Q: The target is a ribbon-helix-helix protein of the CopG family: METEKITVRLPIHQIQAIDTFISLGEFASRSEAIRRAIAMLLDDLTEKMYEKMDAMRRLQELQAMAHELEKLRKK

The starting minibinder is: SSSIAVARLPGGLVLVLVFRDEPDSDFVTVTAYFGPEEDEDELLALAAADDDADADADADDDDDDPRKRFIRALIRAAVNLLANSPLFS

A: All structures and changes in binding here are computed predictions, unconfirmed by measurement.

Q: What happens with leucine in place of the binder's Phe34 and asparagine in place of Leu43? They touch target Glu4 and Thr3, respectively.

A: Predicted binding is stronger, and this mutant becomes the reference. Leu34 keeps the backbone hydrogen bond to Glu4 and packs against target Met1, while Asn43 hydrogen-bonds to Thr3. Either pairing, nonpolar or polar, could help.

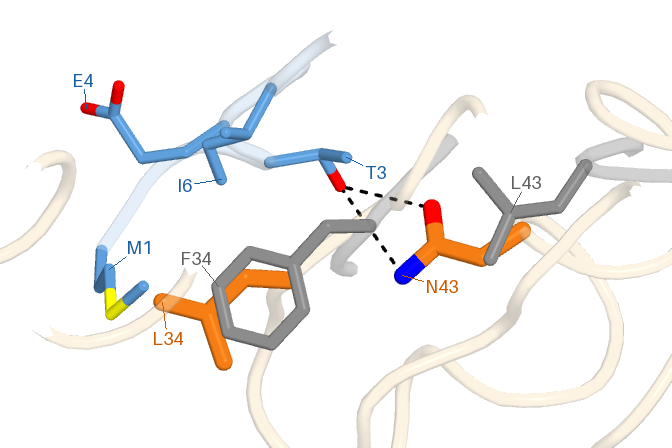
Leucine in place of Phe34 and asparagine in place of Leu43 near target Met1, Thr3 and Glu4, with old side chains gray, new ones orange and target residues blue. Throughout, dashed lines are the polar contacts of just the one model drawn; the description keeps to bonds found in a majority of the models.

Q: In the binder's second helix, Ile71 touches target Ile6 and Ala83 touches target Gln14. What about methionine in place of both?

A: The mutant is predicted to bind much worse. Both contacts persist and Met83 reaches target Ala17, but binder Arg76 loses its hydrogen bond to target Arg9. The longer side chains may unsettle the helix.

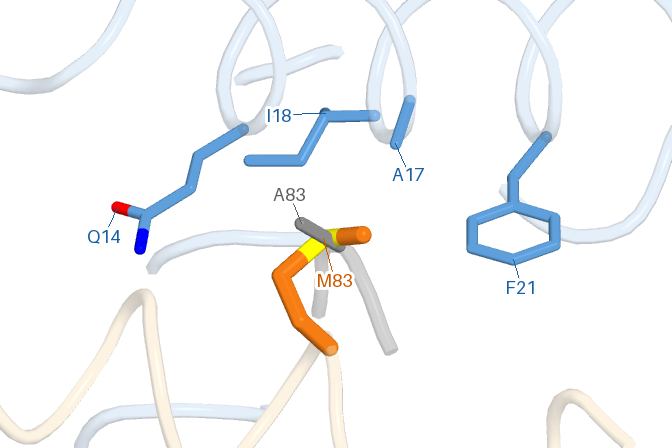
Methionine in place of Ala83, with target Gln14, Ala17, Ile18 and Phe21.

Q: And valine in place of Ala78, which rests against target Ala37?

A: The predicted effect is negative. Valine also reaches target Ile34, Ile38 and Leu41, but binder Leu74 loses target Leu41 and Leu42. The extra bulk probably displaces neighboring packing.

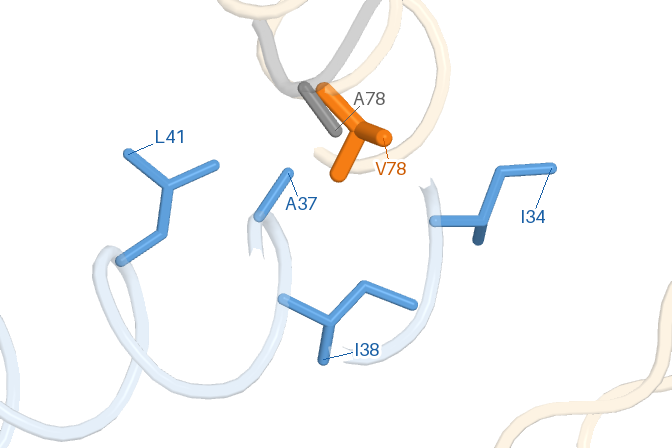
Valine in place of Ala78, with target Ile34, Ala37, Ile38 and Leu41.

Q: Take aspartate in place of Ser3, alanine in place of Asp56, lysine in place of Arg76 and isoleucine in place of Leu82. Ser3 and Asp56 graze target Arg30 and Thr7. Arg76 touches target Val8 and hydrogen-bonds to Arg9's backbone, while Leu82 meets target Ile18, Phe27, Ala33, Ile34 and Ala37.

A: This is expected to be a stronger binder, and all four replacements enter the reference. Asp3 lies against Arg30, Ala56 grazes Arg9, Lys76 loses the hydrogen bond, and Ile82 keeps leucine's partners. Binder Phe88 gains target Phe27, Arg36 and Ala37. That packing may help, but no single replacement can be credited.

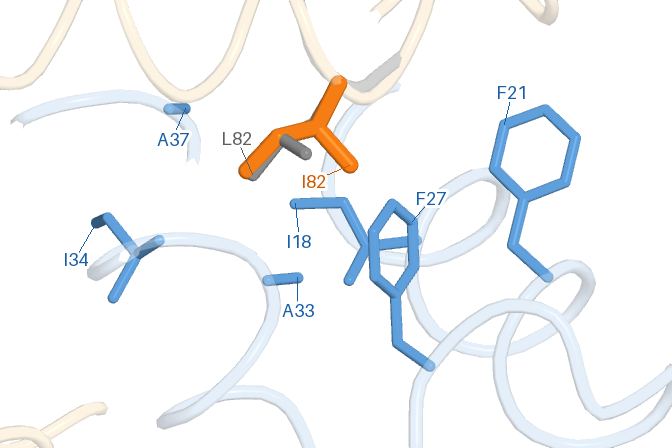
Isoleucine in place of Leu82, with target Ile18, Phe27, Ala33, Ile34 and Ala37.

Q: What about aspartate in place of Leu15, which skims target Ile38, and isoleucine in place of Phe70, which contacts target Leu45?

A: Predicted binding is much weaker. Neither new residue holds a steady target contact. A charge beside nonpolar surface, the loss of the ring's reach, or both may be responsible.

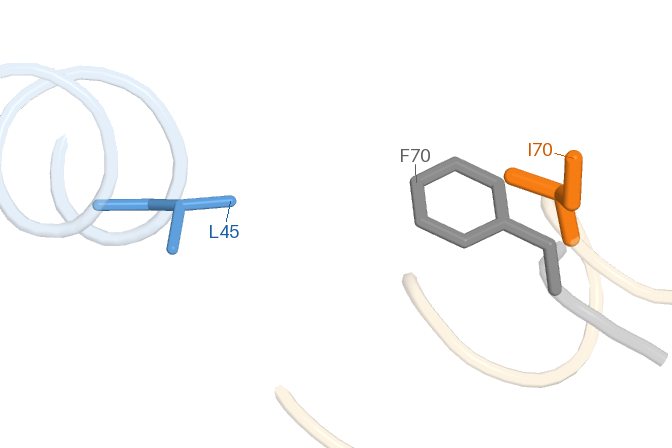
Isoleucine in place of Phe70, with target Leu45.

Q: Binder Asp3 lies against target Arg30. How does tyrosine in its place fare?

A: It is predicted to bind worse. Tyrosine still touches Arg30, but binder Phe19 loses that contact and binder Asp21 loses its salt bridge there. The ring may crowd out the arginine's other partners.

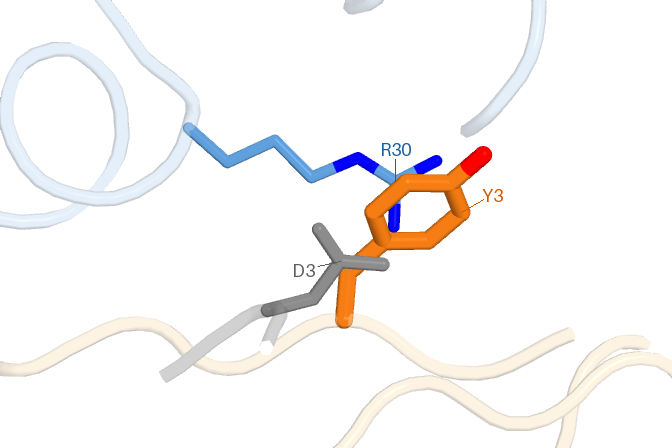
Tyrosine in place of Asp3, with target Arg30.

Q: Consider threonine in place of Ile75, which packs against target Val8, and serine in place of Ala77, which brushes target Leu41.

A: The predicted effect is strongly negative. Thr75 only grazes Val8, Ser77 remains marginal, and binder Phe70, Leu74 and Ala78 each lose a contact. Hydroxyl groups probably suit this hydrophobic face poorly.

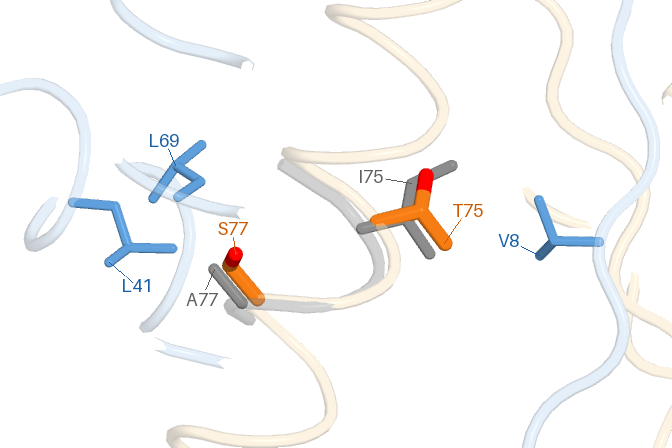
Threonine in place of Ile75 and serine in place of Ala77 near target Val8 and Leu41, with the old binder overlaid on the new pose.

Q: What does histidine do in place of Ala83, beside target Gln14?

A: Predicted binding is weaker, although histidine adds contacts with target His13 and Ala17. The contacts don't explain this, but alongside the methionine mutant it suggests a preference for something small.

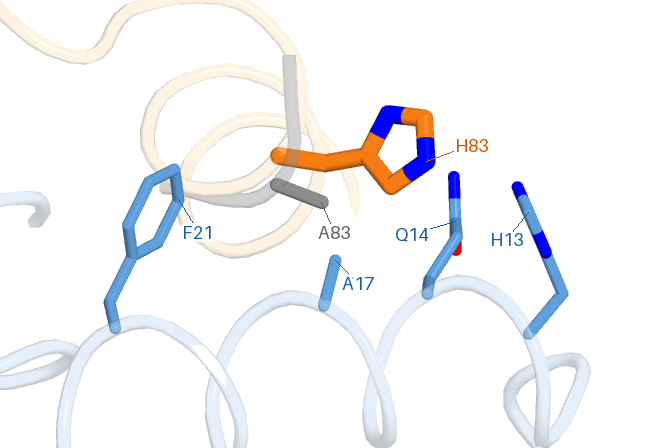
Histidine in place of Ala83, with target His13, Gln14 and Ala17.

Q: And leucine in place of Asp26, a loop residue whose backbone hydrogen-bonds to target Ile12?

A: This mutant is expected to be a weaker binder. The bond survives, so the contacts offer no clear cause. Aspartate may simply suit the loop better.

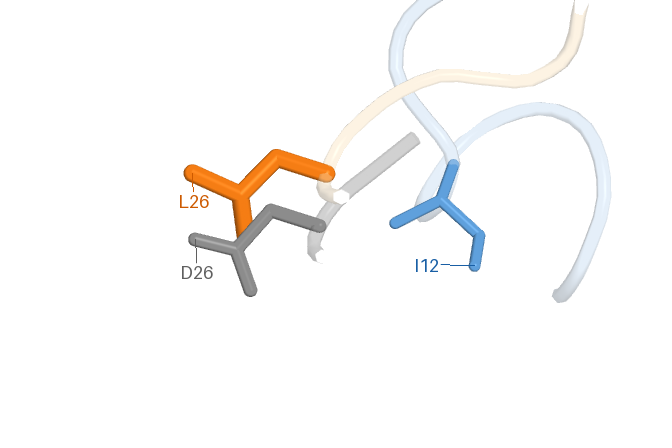
Leucine in place of Asp26, with target Ile12.

Q: Ile4, in the binder's first strand, has only slight contact with target Ser31. What about serine in its place?

A: It is predicted to bind far worse. Ser4 makes a backbone hydrogen bond to Ser31, while distant binder Phe88 loses target Arg36 and Ala37. Isoleucine may support the binder's fold, since branched side chains favor strands.

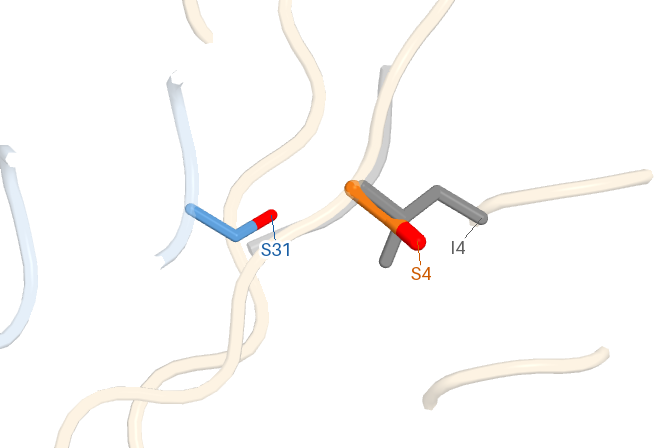
Serine in place of Ile4 near target Ser31, with the old binder overlaid on the new pose.

Q: What happens with arginine in place of Lys76, which touches target Val8?

A: The predicted effect is positive, making this the reference. Arginine keeps Val8 and restores the hydrogen bond to target Arg9's backbone, probably through its longer reach. The earlier gain therefore likely came despite lysine. Binder Asp3 also gains a backbone bond to target Ser31.

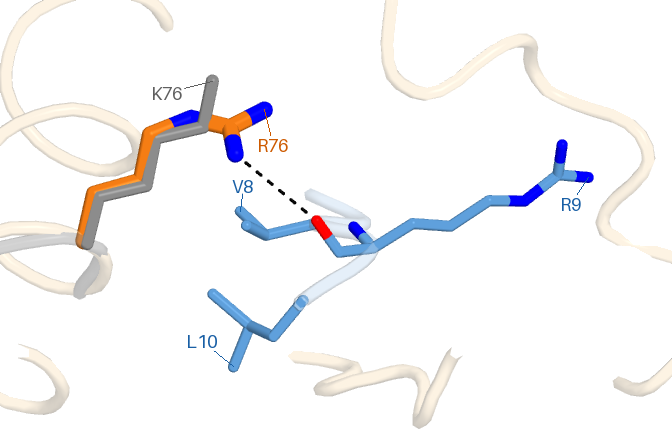
Arginine in place of Lys76, with target Val8, Arg9 and Leu10.

Q: Take lysine in place of Asp21, valine in place of Ile71, methionine in place of Arg76 and alanine in place of Phe88. Asp21 pairs with target Arg30, Ile71 touches Ile6, Arg76 holds Val8 and Arg9, and Phe88 meets Phe27, Arg36, Ala37 and Met40.

A: Predicted binding is far weaker. Lys21 trades the salt bridge for contact with target Ile12, and Val71 keeps Ile6. Met76 touches target Val8 and Leu10 without the hydrogen bond, and Ala88 has no lasting partner. Any of these losses could contribute.

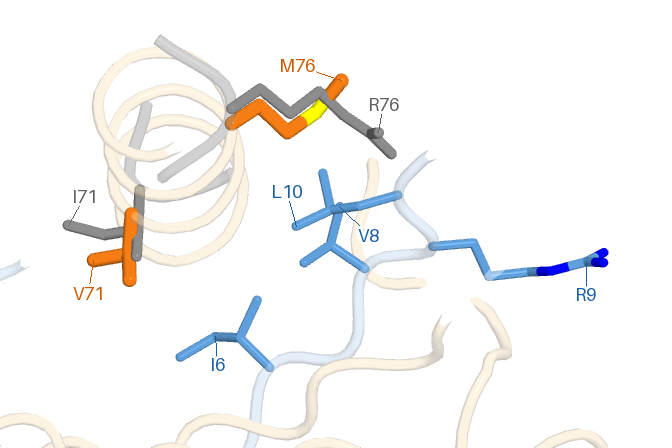
Methionine in place of Arg76 and valine in place of Ile71, with target Ile6, Val8, Arg9 and Leu10.

Q: Binder Leu34 packs against target Met1 and bonds to Glu4's backbone. What about valine in its place?

A: The mutant is predicted to bind worse. Valine keeps the backbone bond but loses Met1, probably because it is too short.

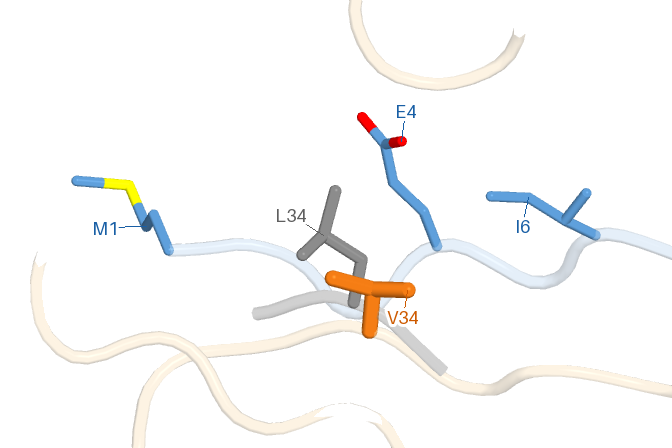
Valine in place of Leu34, with target Met1, Glu4 and Ile6.

Q: Consider glutamate in place of Asp3, asparagine in place of Leu34, glutamate in place of Arg67 and glutamine in place of Asn80. Asp3 hydrogen-bonds to target Ser31, Leu34 and Arg67 touch target Met1, Arg67 also pairs with Glu4, and Asn80 grazes Gln14.

A: This is expected to be a much weaker binder. Glu3 exchanges Ser31 for a salt bridge with target Arg30, Asn34 and Glu67 lose Met1, and Gln80 stays peripheral. Glu67 also puts like charge near Glu4, one plausible cause among several.

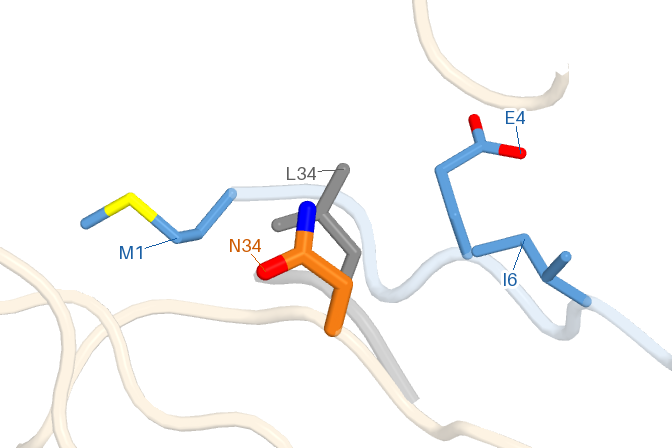
Asparagine in place of Leu34, with target Met1, Glu4 and Ile6.

Q: What about phenylalanine, the starting residue, in place of Leu34 beside target Met1?

A: The predicted effect is strongly negative. The ring lies against target Glu4 instead, and binder Arg67 also loses Met1. Leucine's shape seems to matter, beyond its being hydrophobic.

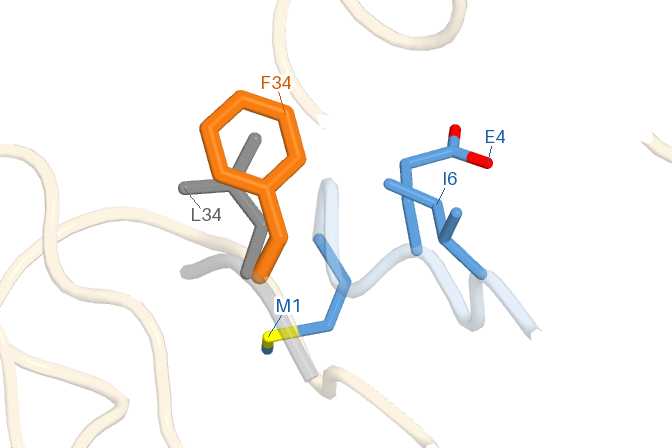
Phenylalanine in place of Leu34, with target Met1, Glu4 and Ile6.

Q: And aspartate in place of that same Met1-facing Leu34?

A: Predicted binding is weaker. The backbone bond to target Glu4 remains, but Met1 is lost, as with the other alternatives to leucine. A carboxylate is probably a poor partner for methionine.

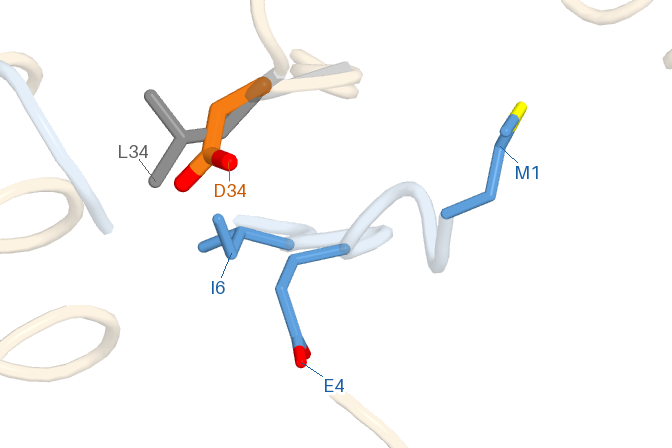
Aspartate in place of Leu34, with target Met1, Glu4 and Ile6.

Q: In the binder's second strand, Leu13 touches target Met1, and Phe19 meets target Ile15, Arg30 and Ile34. What about alanine in place of Leu13 and asparagine in place of Phe19?

A: The mutant is predicted to bind much worse. Ala13 loses Met1, while Asn19 hydrogen-bonds to target Arg30 and Ser31 but leaves both isoleucines. The polar bonds apparently cannot repay the lost hydrophobic packing.

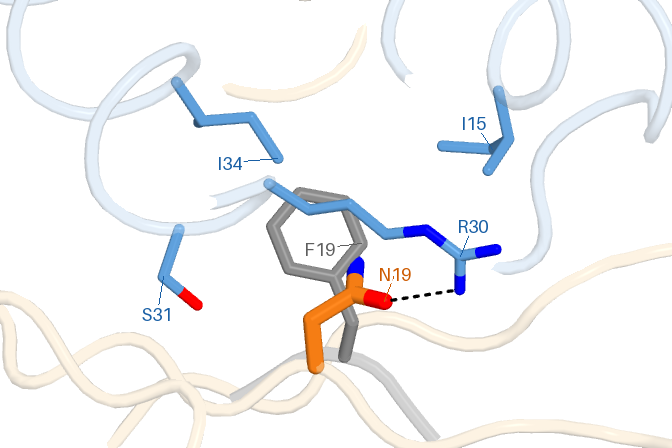
Asparagine in place of Phe19, with target Ile15, Arg30, Ser31 and Ile34.

Q: Which design is best overall?

A: The reference with Arg76 restored is predicted to bind far better than the start. It carries Asp3, Leu34, Asn43, Ala56 and Ile82: SSDIAVARLPGGLVLVLVFRDEPDSDFVTVTAYLGPEEDEDENLALAAADDDADAAADADDDDDDPRKRFIRALIRAAVNLIANSPLFS

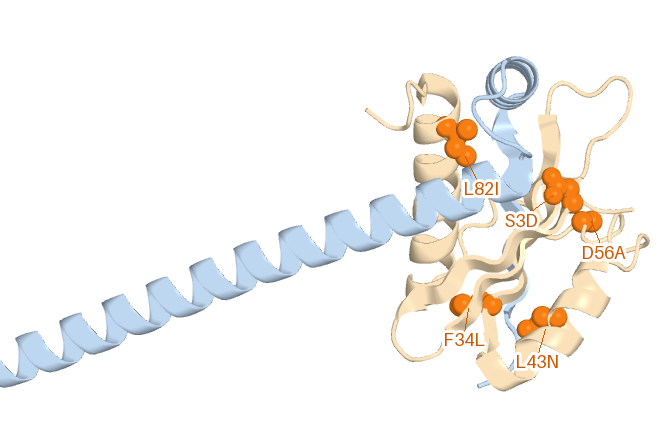
The final complex, with the target pale blue, the binder pale orange and side chains that differ from the start as orange spheres.

Q: What does this target want from a binder?

A: The predictions favor backbone pairing, through binder positions 26 to 34, along the target's strand from Glu4 to Ile12. The clearest side-chain preferences are Leu34 against target Met1 and Arg76 reaching target Arg9's backbone.

They also favor hydrophobic packing from binder Phe19, Phe70, Leu74, Ile75, Ile82 and Phe88, with small residues at 78 and 83. Polar partners appear useful too: Asp3 for target Ser31, Asp21 for Arg30, Asn43 for Thr3 and Arg67 for Glu4. Much of this evidence comes from combined replacements.

The predictions argue against bulk at binder positions 3, 78 and 83, polar groups on the hydrophobic face, and reversing paired charges. They also favor keeping Ile4 and Asp26, whose side chains seem to matter more than their contacts suggest.